# Side-chain changes in a minibinder against a predicted betaproteobacterial thioesterase

The binder covered a patch of strands and loops on a predicted thioesterase from Betaproteobacteria, where two tryptophans and a proline offered nonpolar surface beside a pair of arginines.

Target sequence: MNSGTTAQRHGTAPMDTTDPVAFGRFLGRRAIHRHWLSERVRWSDTDHLGHVNNLSITNYCEIGRTAMLQPFLEPGAPLRALFLVARMATNFHGEVHWPATVDVGTSILEFGTSSCRIVHGVFVGERCVATADSVIVHIDEAARTPQPVPETVRARLSAYLLDR

Starting minibinder, 69 residues: QTLDEALALYTLESLEEDFLDALAHFGGLIAETRENGTPEQLAEALRSFARQARIFAEAFRVVYEREQQ

The predicted pose of the binder on its target:
Amino acid sequence: MNSGTTAQRHGTAPMDTTDPVAFGRFLGRRAIHRHWLSERVRWSDTDHLGHVNNLSITNYCEIGRTAMLQPFLEPGAPLRALFLVARMATNFHGEVHWPATVDVGTSILEFGTSSCRIVHGVFVGERCVATADSVIVHIDEAARTPQPVPETVRARLSAYLLDR
Amino acid sequence: QTLDEALALYTLESLEEDFLDALAHFGGLIAETRENGTPEQLAEALRSFARQARIFAEAFRVVYEREQQ
Repeated sequence: MNSGTTAQRHGTAPMDTTDPVAFGRFLGRRAIHRHWLSERVRWSDTDHLGHVNNLSITNYCEIGRTAMLQPFLEPGAPLRALFLVARMATNFHGEVHWPATVDVGTSILEFGTSSCRIVHGVFVGERCVATADSVIVHIDEAARTPQPVPETVRARLSAYLLDR
Repeated sequence: QTLDEALALYTLESLEEDFLDALAHFGGLIAETRENGTPEQLAEALRSFARQARIFAEAFRVVYEREQQ
């Protein structure tokens, strides 16, 4: 079967992430994403041409990521974990106009030892307008140095792993 | 996306906030375009703002009527 050697895992397993076209098509599928946040577009998010500017679209992705990670940062959180962004890349596939509600899908592609690769899709209805790929690094809060993602944190975040 | 779907997360307060923020934001963009852009870019920025102001009036009416429910 195609699944056991060079083929993708069954279901919605990620495509080759070094192929930007295939990866972008995969991330543009609404159904793969595990965490969802809806945001209203602000009128001031648009540029002089009336289009939501690229920085604002990237910011919607950050809001989605922050929402997913918020349980580790809330006051009184039983399990604190600090993450810093090491890399972000956003691809823009379509224009957004004000007013709009955007849906931000956020999912975990994979864990490293001290890192987590997070992906996004930004949608207006069913239309994917942007996709994003980022790496965040778990940091010891006091020393501000990378530390392995604690197993308890990893276990909780595994709810957002893409289907393997 | 229909206008009603686009406005699902909007309130009259958020639209009022958007309007105030837009005045500051587009005032700055218009000034920047006048200083550093072409006459065609400036004309387009002004037309875009005018178009969006018309959309704002319709959005406000839709949300206002919804909140009268």

Nothing here was measured: all structures and effects on binding are computed estimates, presumably reasonable ones.

At the start, the binder's first helix and adjoining loops lay against target P99, A100 and T101. Helix 2 ran past target R40, W98 and W43 toward H48, and helix 3 also met both tryptophans. Each variant was compared with its parent, the best design up to that point.

## L15N

L15N scored far below the parent. In helix 2, the binder's leucine had rested on target W98, whereas the variant could not be placed reliably. A small polar amide is probably a poor substitute for hydrocarbon against an indole ring.

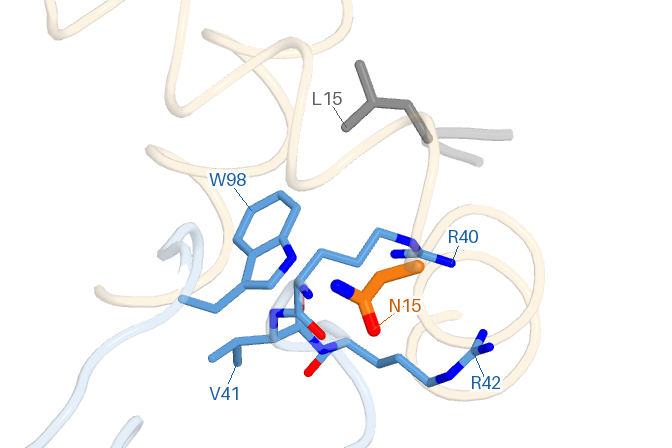
L15N beside target R40, V41, R42 and W98, with the old side chain gray, the new one orange and target residues blue. Each close-up shows one of several predicted models, with close polar atoms joined by dashes; only those that persist from model to model count as bonds in the text.

## G28K

G28K ranked higher and became the parent. Neither residue at this helix 2 position held a lasting contact with the target. Elsewhere, binder Y10 and D18 gained packing against target W98, while binder F19 and F49 lost theirs against W43. Lysine suits a helix better than glycine, so the benefit may have been indirect.

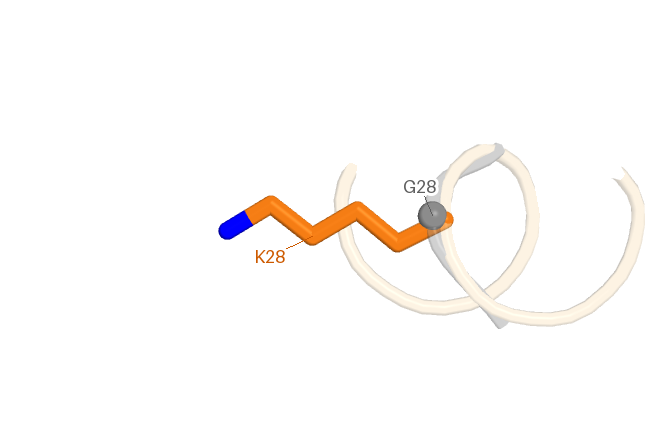
G28K, with no target residue near enough to draw.

## A8F/L9E/S14Q/F56P

A8F/L9E/S14Q/F56P was strongly disfavored by the calculation, which found no dependable pose. Binder L9 had lain against target S38, E39 and T101, and binder F56 against both tryptophans. Glutamate might repel E39 and proline might break helix 3, but neither change was tested alone.

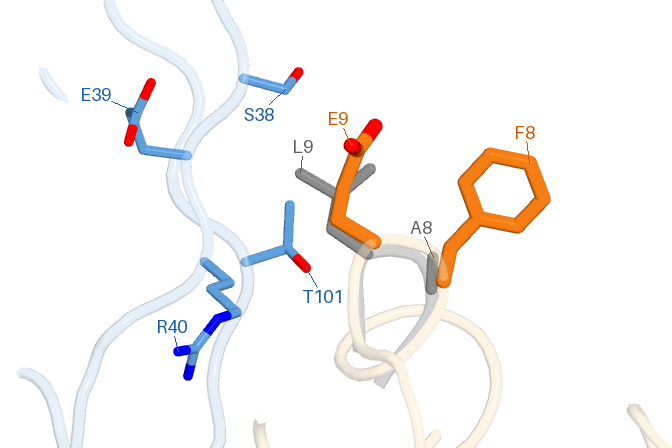
L9E and A8F near target S38, E39, R40 and T101.

## E5S/S14G/Q52M/A59I

E5S/S14G/Q52M/A59I ranked far lower, and its placement was uncertain. In the parent, binder S14 touched target R40 and binder Q52 touched W43, while the other two positions only grazed the target. Glycine could have loosened helix 2, although the contacts singled out no cause.

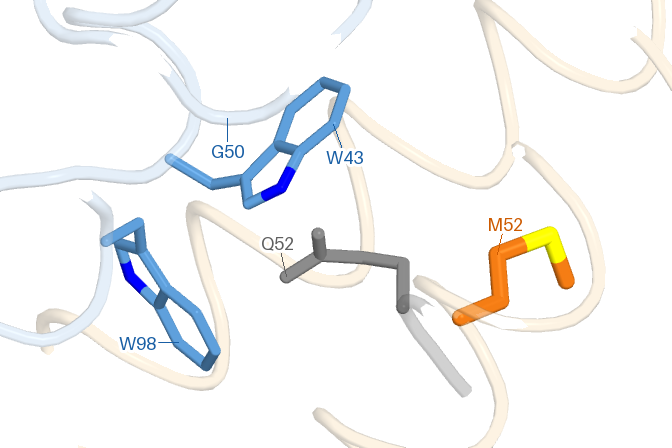
Q52M near target W43, G50 and W98.

## Y10L/S14T/D18A/Q52N

Y10L/S14T/D18A/Q52N was predicted to destabilize the complex greatly. Binder D18 had formed a salt bridge with target R40 and hydrogen bonds to W98 and the W43 backbone; alanine kept only packing on W43. Binder L10, T14 and N52 made little or no contact, and the pose shifted, costing A6 its hydrogen bonds to target T101. Loss of the carboxylate plausibly contributed.

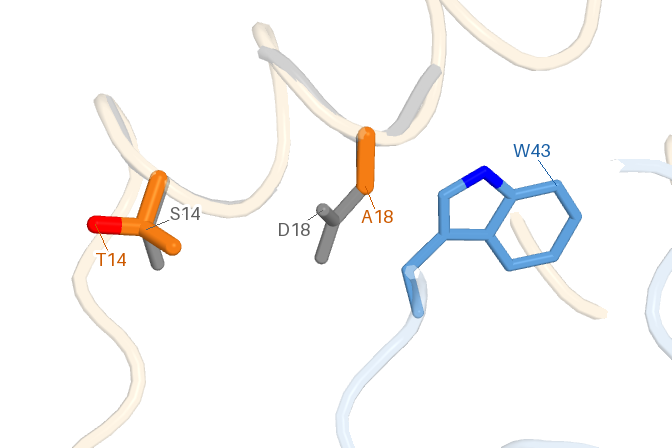
D18A and S14T with target W43.

## Y10M/D18N/H25P/A59M

Y10M/D18N/H25P/A59M scored far below the parent and yielded no trustworthy complex. Asparagine removed the charge that had paired binder D18 with target R40. Proline, replacing a histidine that lay against target H48, may also have kinked helix 2.

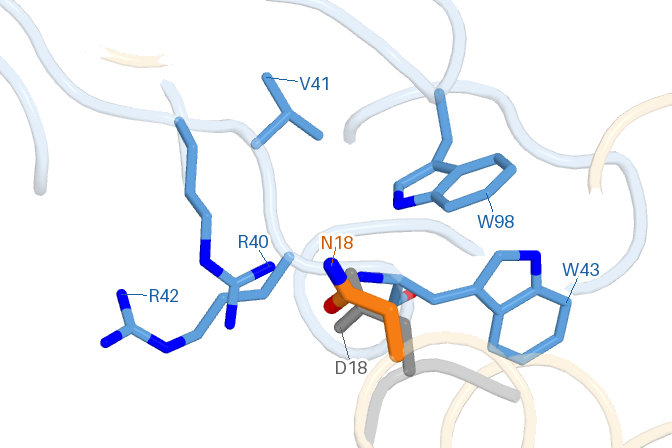
D18N among target R40, V41, R42, W43 and W98.

## Q1R/A6M/Y10W/F56D

Q1R/A6M/Y10W/F56D was predicted to be severely damaging, and the binder's position was left unresolved. Binder Q1, A6 and Y10 had all hydrogen-bonded to the target strand carrying A100 and T101, where larger side chains might not fit. Aspartate at 56 also put a charge where a ring had covered target W43 and W98, probably a costly exchange.

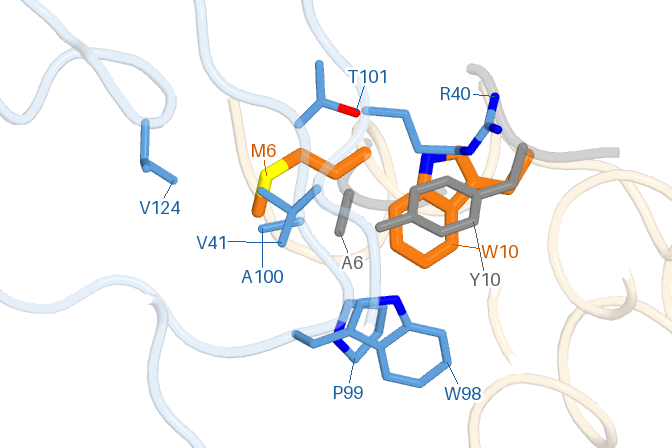
Y10W and A6M near target R40, W98, P99, T101 and V124.

## L7A/E17D/D18L/A22G

L7A/E17D/D18L/A22G ranked far lower, with no reliable pose. Of the binder acids paired with target R40, one was shortened and the other removed. Side chains that had met target P99 and W43 were trimmed too, so both charge pairing and packing probably suffered.

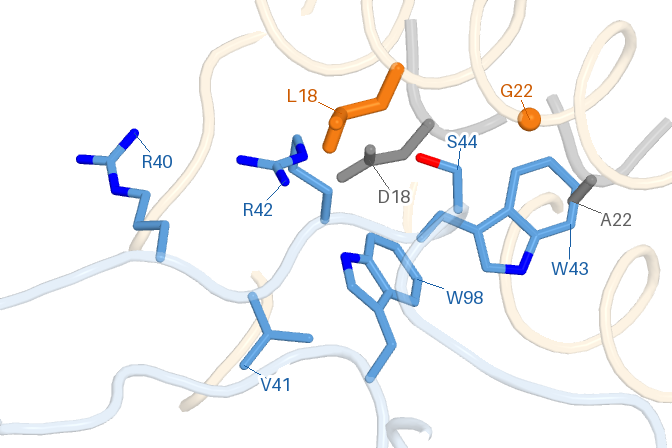
D18L and A22G near target R40, R42, W43, S44 and W98.

## L46K

L46K was favored by the calculation and was carried forward alongside G28K. Neither side chain at this helix 3 site engaged the target steadily, and binder Q52 lost its packing on target W43. The contacts did not explain the gain.

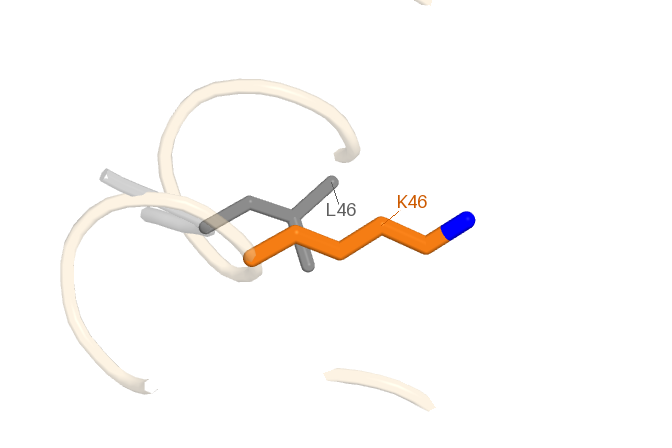
L46K, with no target residue close enough to show.

## Y10M

Y10M scored level with the parent. In the loop after binder helix 1, methionine kept the packing on target R40 and W98 but gave up P99 and the hydrogen bonds to the V41 and A100 backbone. New contacts from binder E5 and A6 to target P99 through T101 may have compensated. The parent stayed.

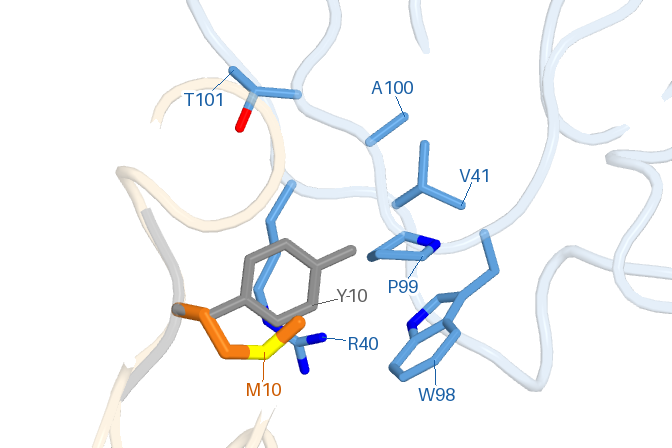
Y10M beside target R40, V41 and W98 through T101.

## A6I/L7F/E17F/H25W

A6I/L7F/E17F/H25W ranked lower. Binder I6 and F7 both lay on target P99, and W25 reached H48 and L49, but polar contacts disappeared. Binder position 17 lost its salt bridge to target R40, position 6 its backbone-to-backbone bond with T101, and position 25 its hydrogen bond to H48. The added nonpolar bulk apparently did not repay those losses.

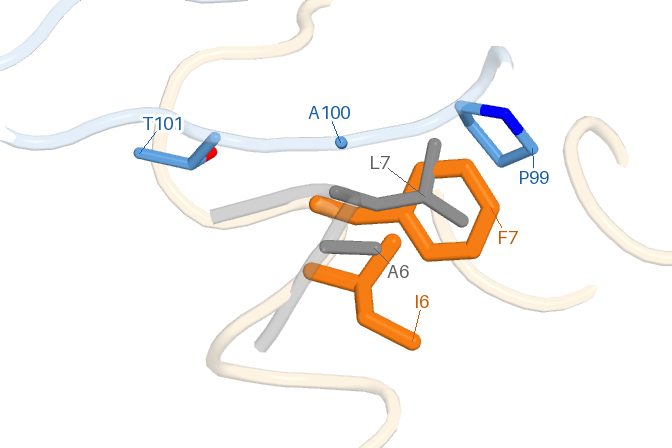
A6I and L7F beside target P99, A100 and T101.

## D21E

D21E was predicted to be tolerated, without a gain, and was not kept. Both acids only brushed target W43 and S44 from helix 2, which may be why length mattered little.

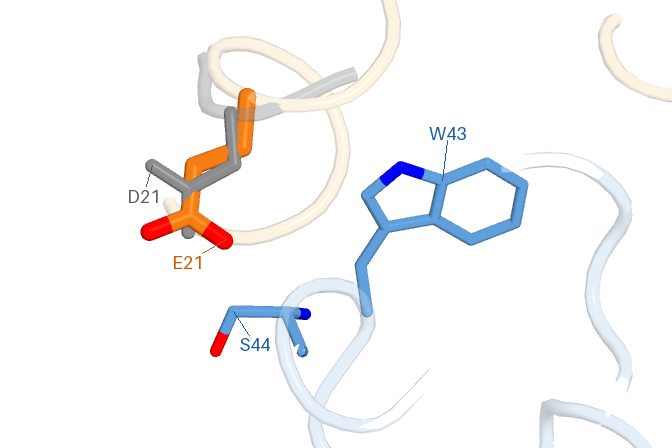
D21E near target W43 and S44.

## L7R/D21E/Q52Y/F56V

L7R/D21E/Q52Y/F56V scored far below the parent. Binder R7 still met target P99, and E21 settled against W43 and S44. In helix 3, Y52 replaced a hydrogen bond to target W43 with packing, while V56 reached only W98. A poorer fit around W43 was one possible cause.

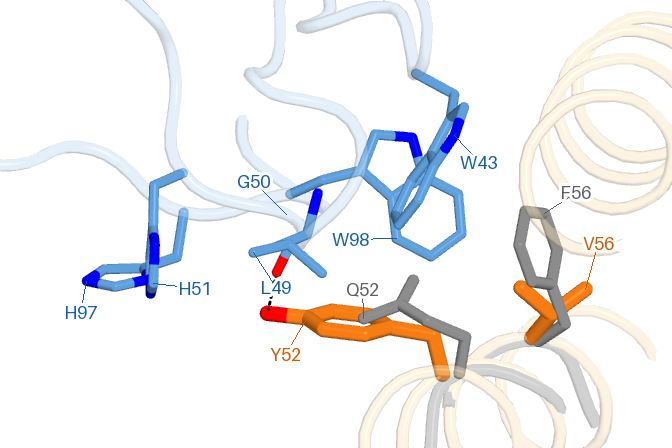
Q52Y and F56V near target W43, L49, G50 and W98.

## F56V

F56V alone was predicted to destabilize the complex, though less than the preceding combination. Valine again kept target W98 and lost W43, and new W43 packing from binder D21 and Q52 did not make up for it. Phenylalanine's reach across both tryptophans thus seemed valuable, although valine's lower helix propensity might also have counted.

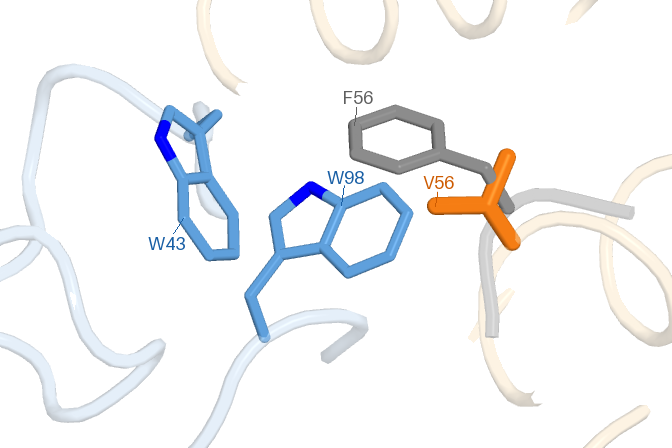
F56V with target W43 and W98.

## S14T/A22F/H25Y/A59S

S14T/A22F/H25Y/A59S scored above the parent and replaced it. Binder F22 and Y25 set larger rings against target W43, with Y25 still touching H48 but lacking histidine's hydrogen bond. Binder T14 stayed on target R40, S59 skimmed W98 and P99, and Q52 gained contacts with L49 and the H48 backbone. Fuller enclosure of W43 was a plausible reason, but no single change could be credited.

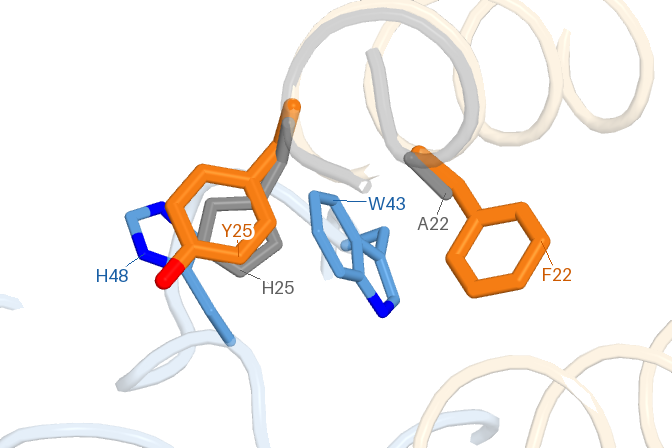
H25Y and A22F beside target W43 and H48.

## Y10N

Y10N left the ranking about unchanged and was not adopted. Asparagine only grazed target R40, giving up tyrosine's packing and hydrogen bonds. Binder E5, A6 and L9 gained contacts with target T101, A100 and R40, respectively, again suggesting that neighbors could compensate.

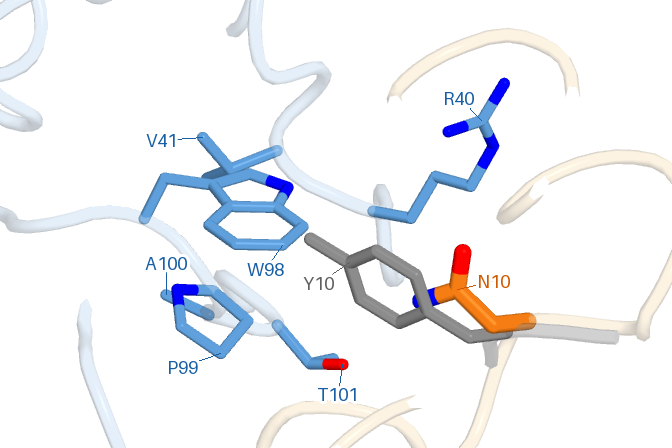
Y10N near target R40, V41 and W98 through T101.

## Y10F/D21G/Y25E/Q52L

Y10F/D21G/Y25E/Q52L ranked about even with the parent, which was retained. Binder F10 preserved tyrosine's packing without its hydrogen bonds, and L52 lay against target W43 and L49. Binder G21 and E25 scarcely reached the target, and E17 lost its salt bridge to R40. The contacts left unclear why these losses cost so little.

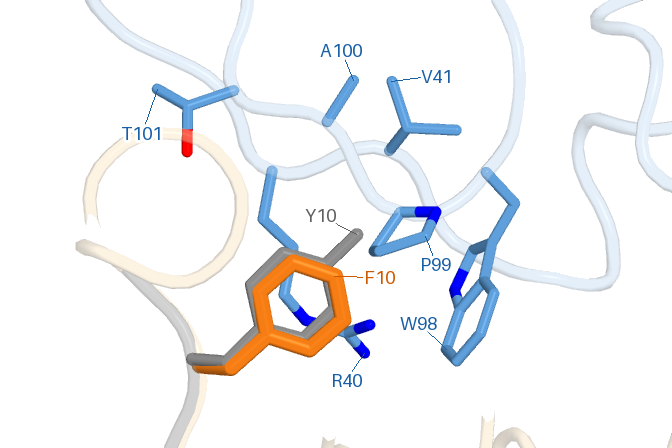
Y10F beside target R40, V41 and W98 through T101.

## The final design: S14T/A22F/H25Y/G28K/L46K/A59S

The best design carried these six changes and ranked far higher than the start, with a confidently predicted interface.

Final sequence: QTLDEALALYTLETLEEDFLDFLAYFGKLIAETRENGTPEQLAEAKRSFARQARIFAESFRVVYEREQQ

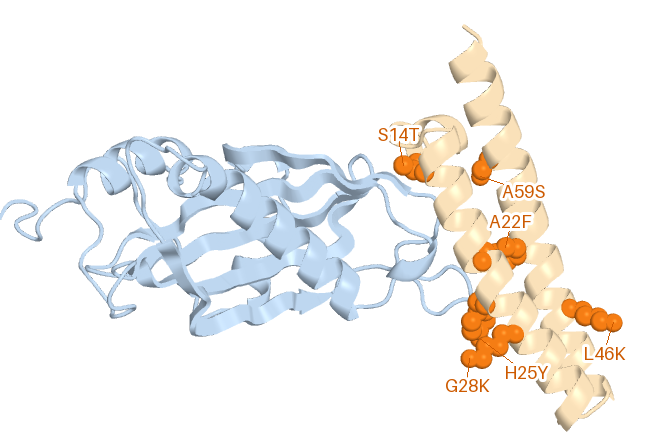
The final complex, with the target pale blue, the binder pale orange and side chains that differ from the start as orange spheres.

## What this target wants from a binder

The predictions favored nonpolar cover for target W43 and W98. Single changes gave the clearest evidence, preferring binder L15 to a polar residue and F56 to a smaller one. Aromatics at binder 22 and 25 were favored only as part of a group, and Y25 was replaceable in one combination.

Facing target R40, the calculations appeared to prefer an acid at binder 18. Every variant lacking it ranked far lower, though each carried other changes. The salt bridge from binder E17 seemed less essential.

Binder 10 accepted quite different side chains despite its extensive contacts, and 21 also tolerated change. Lysines at 28 and 46 were predicted to be advantageous without steady target contact. The combined changes suggested, less firmly, avoiding proline within the helices, charge at 56, and disruption of the backbone pairing between binder A6 and target T101.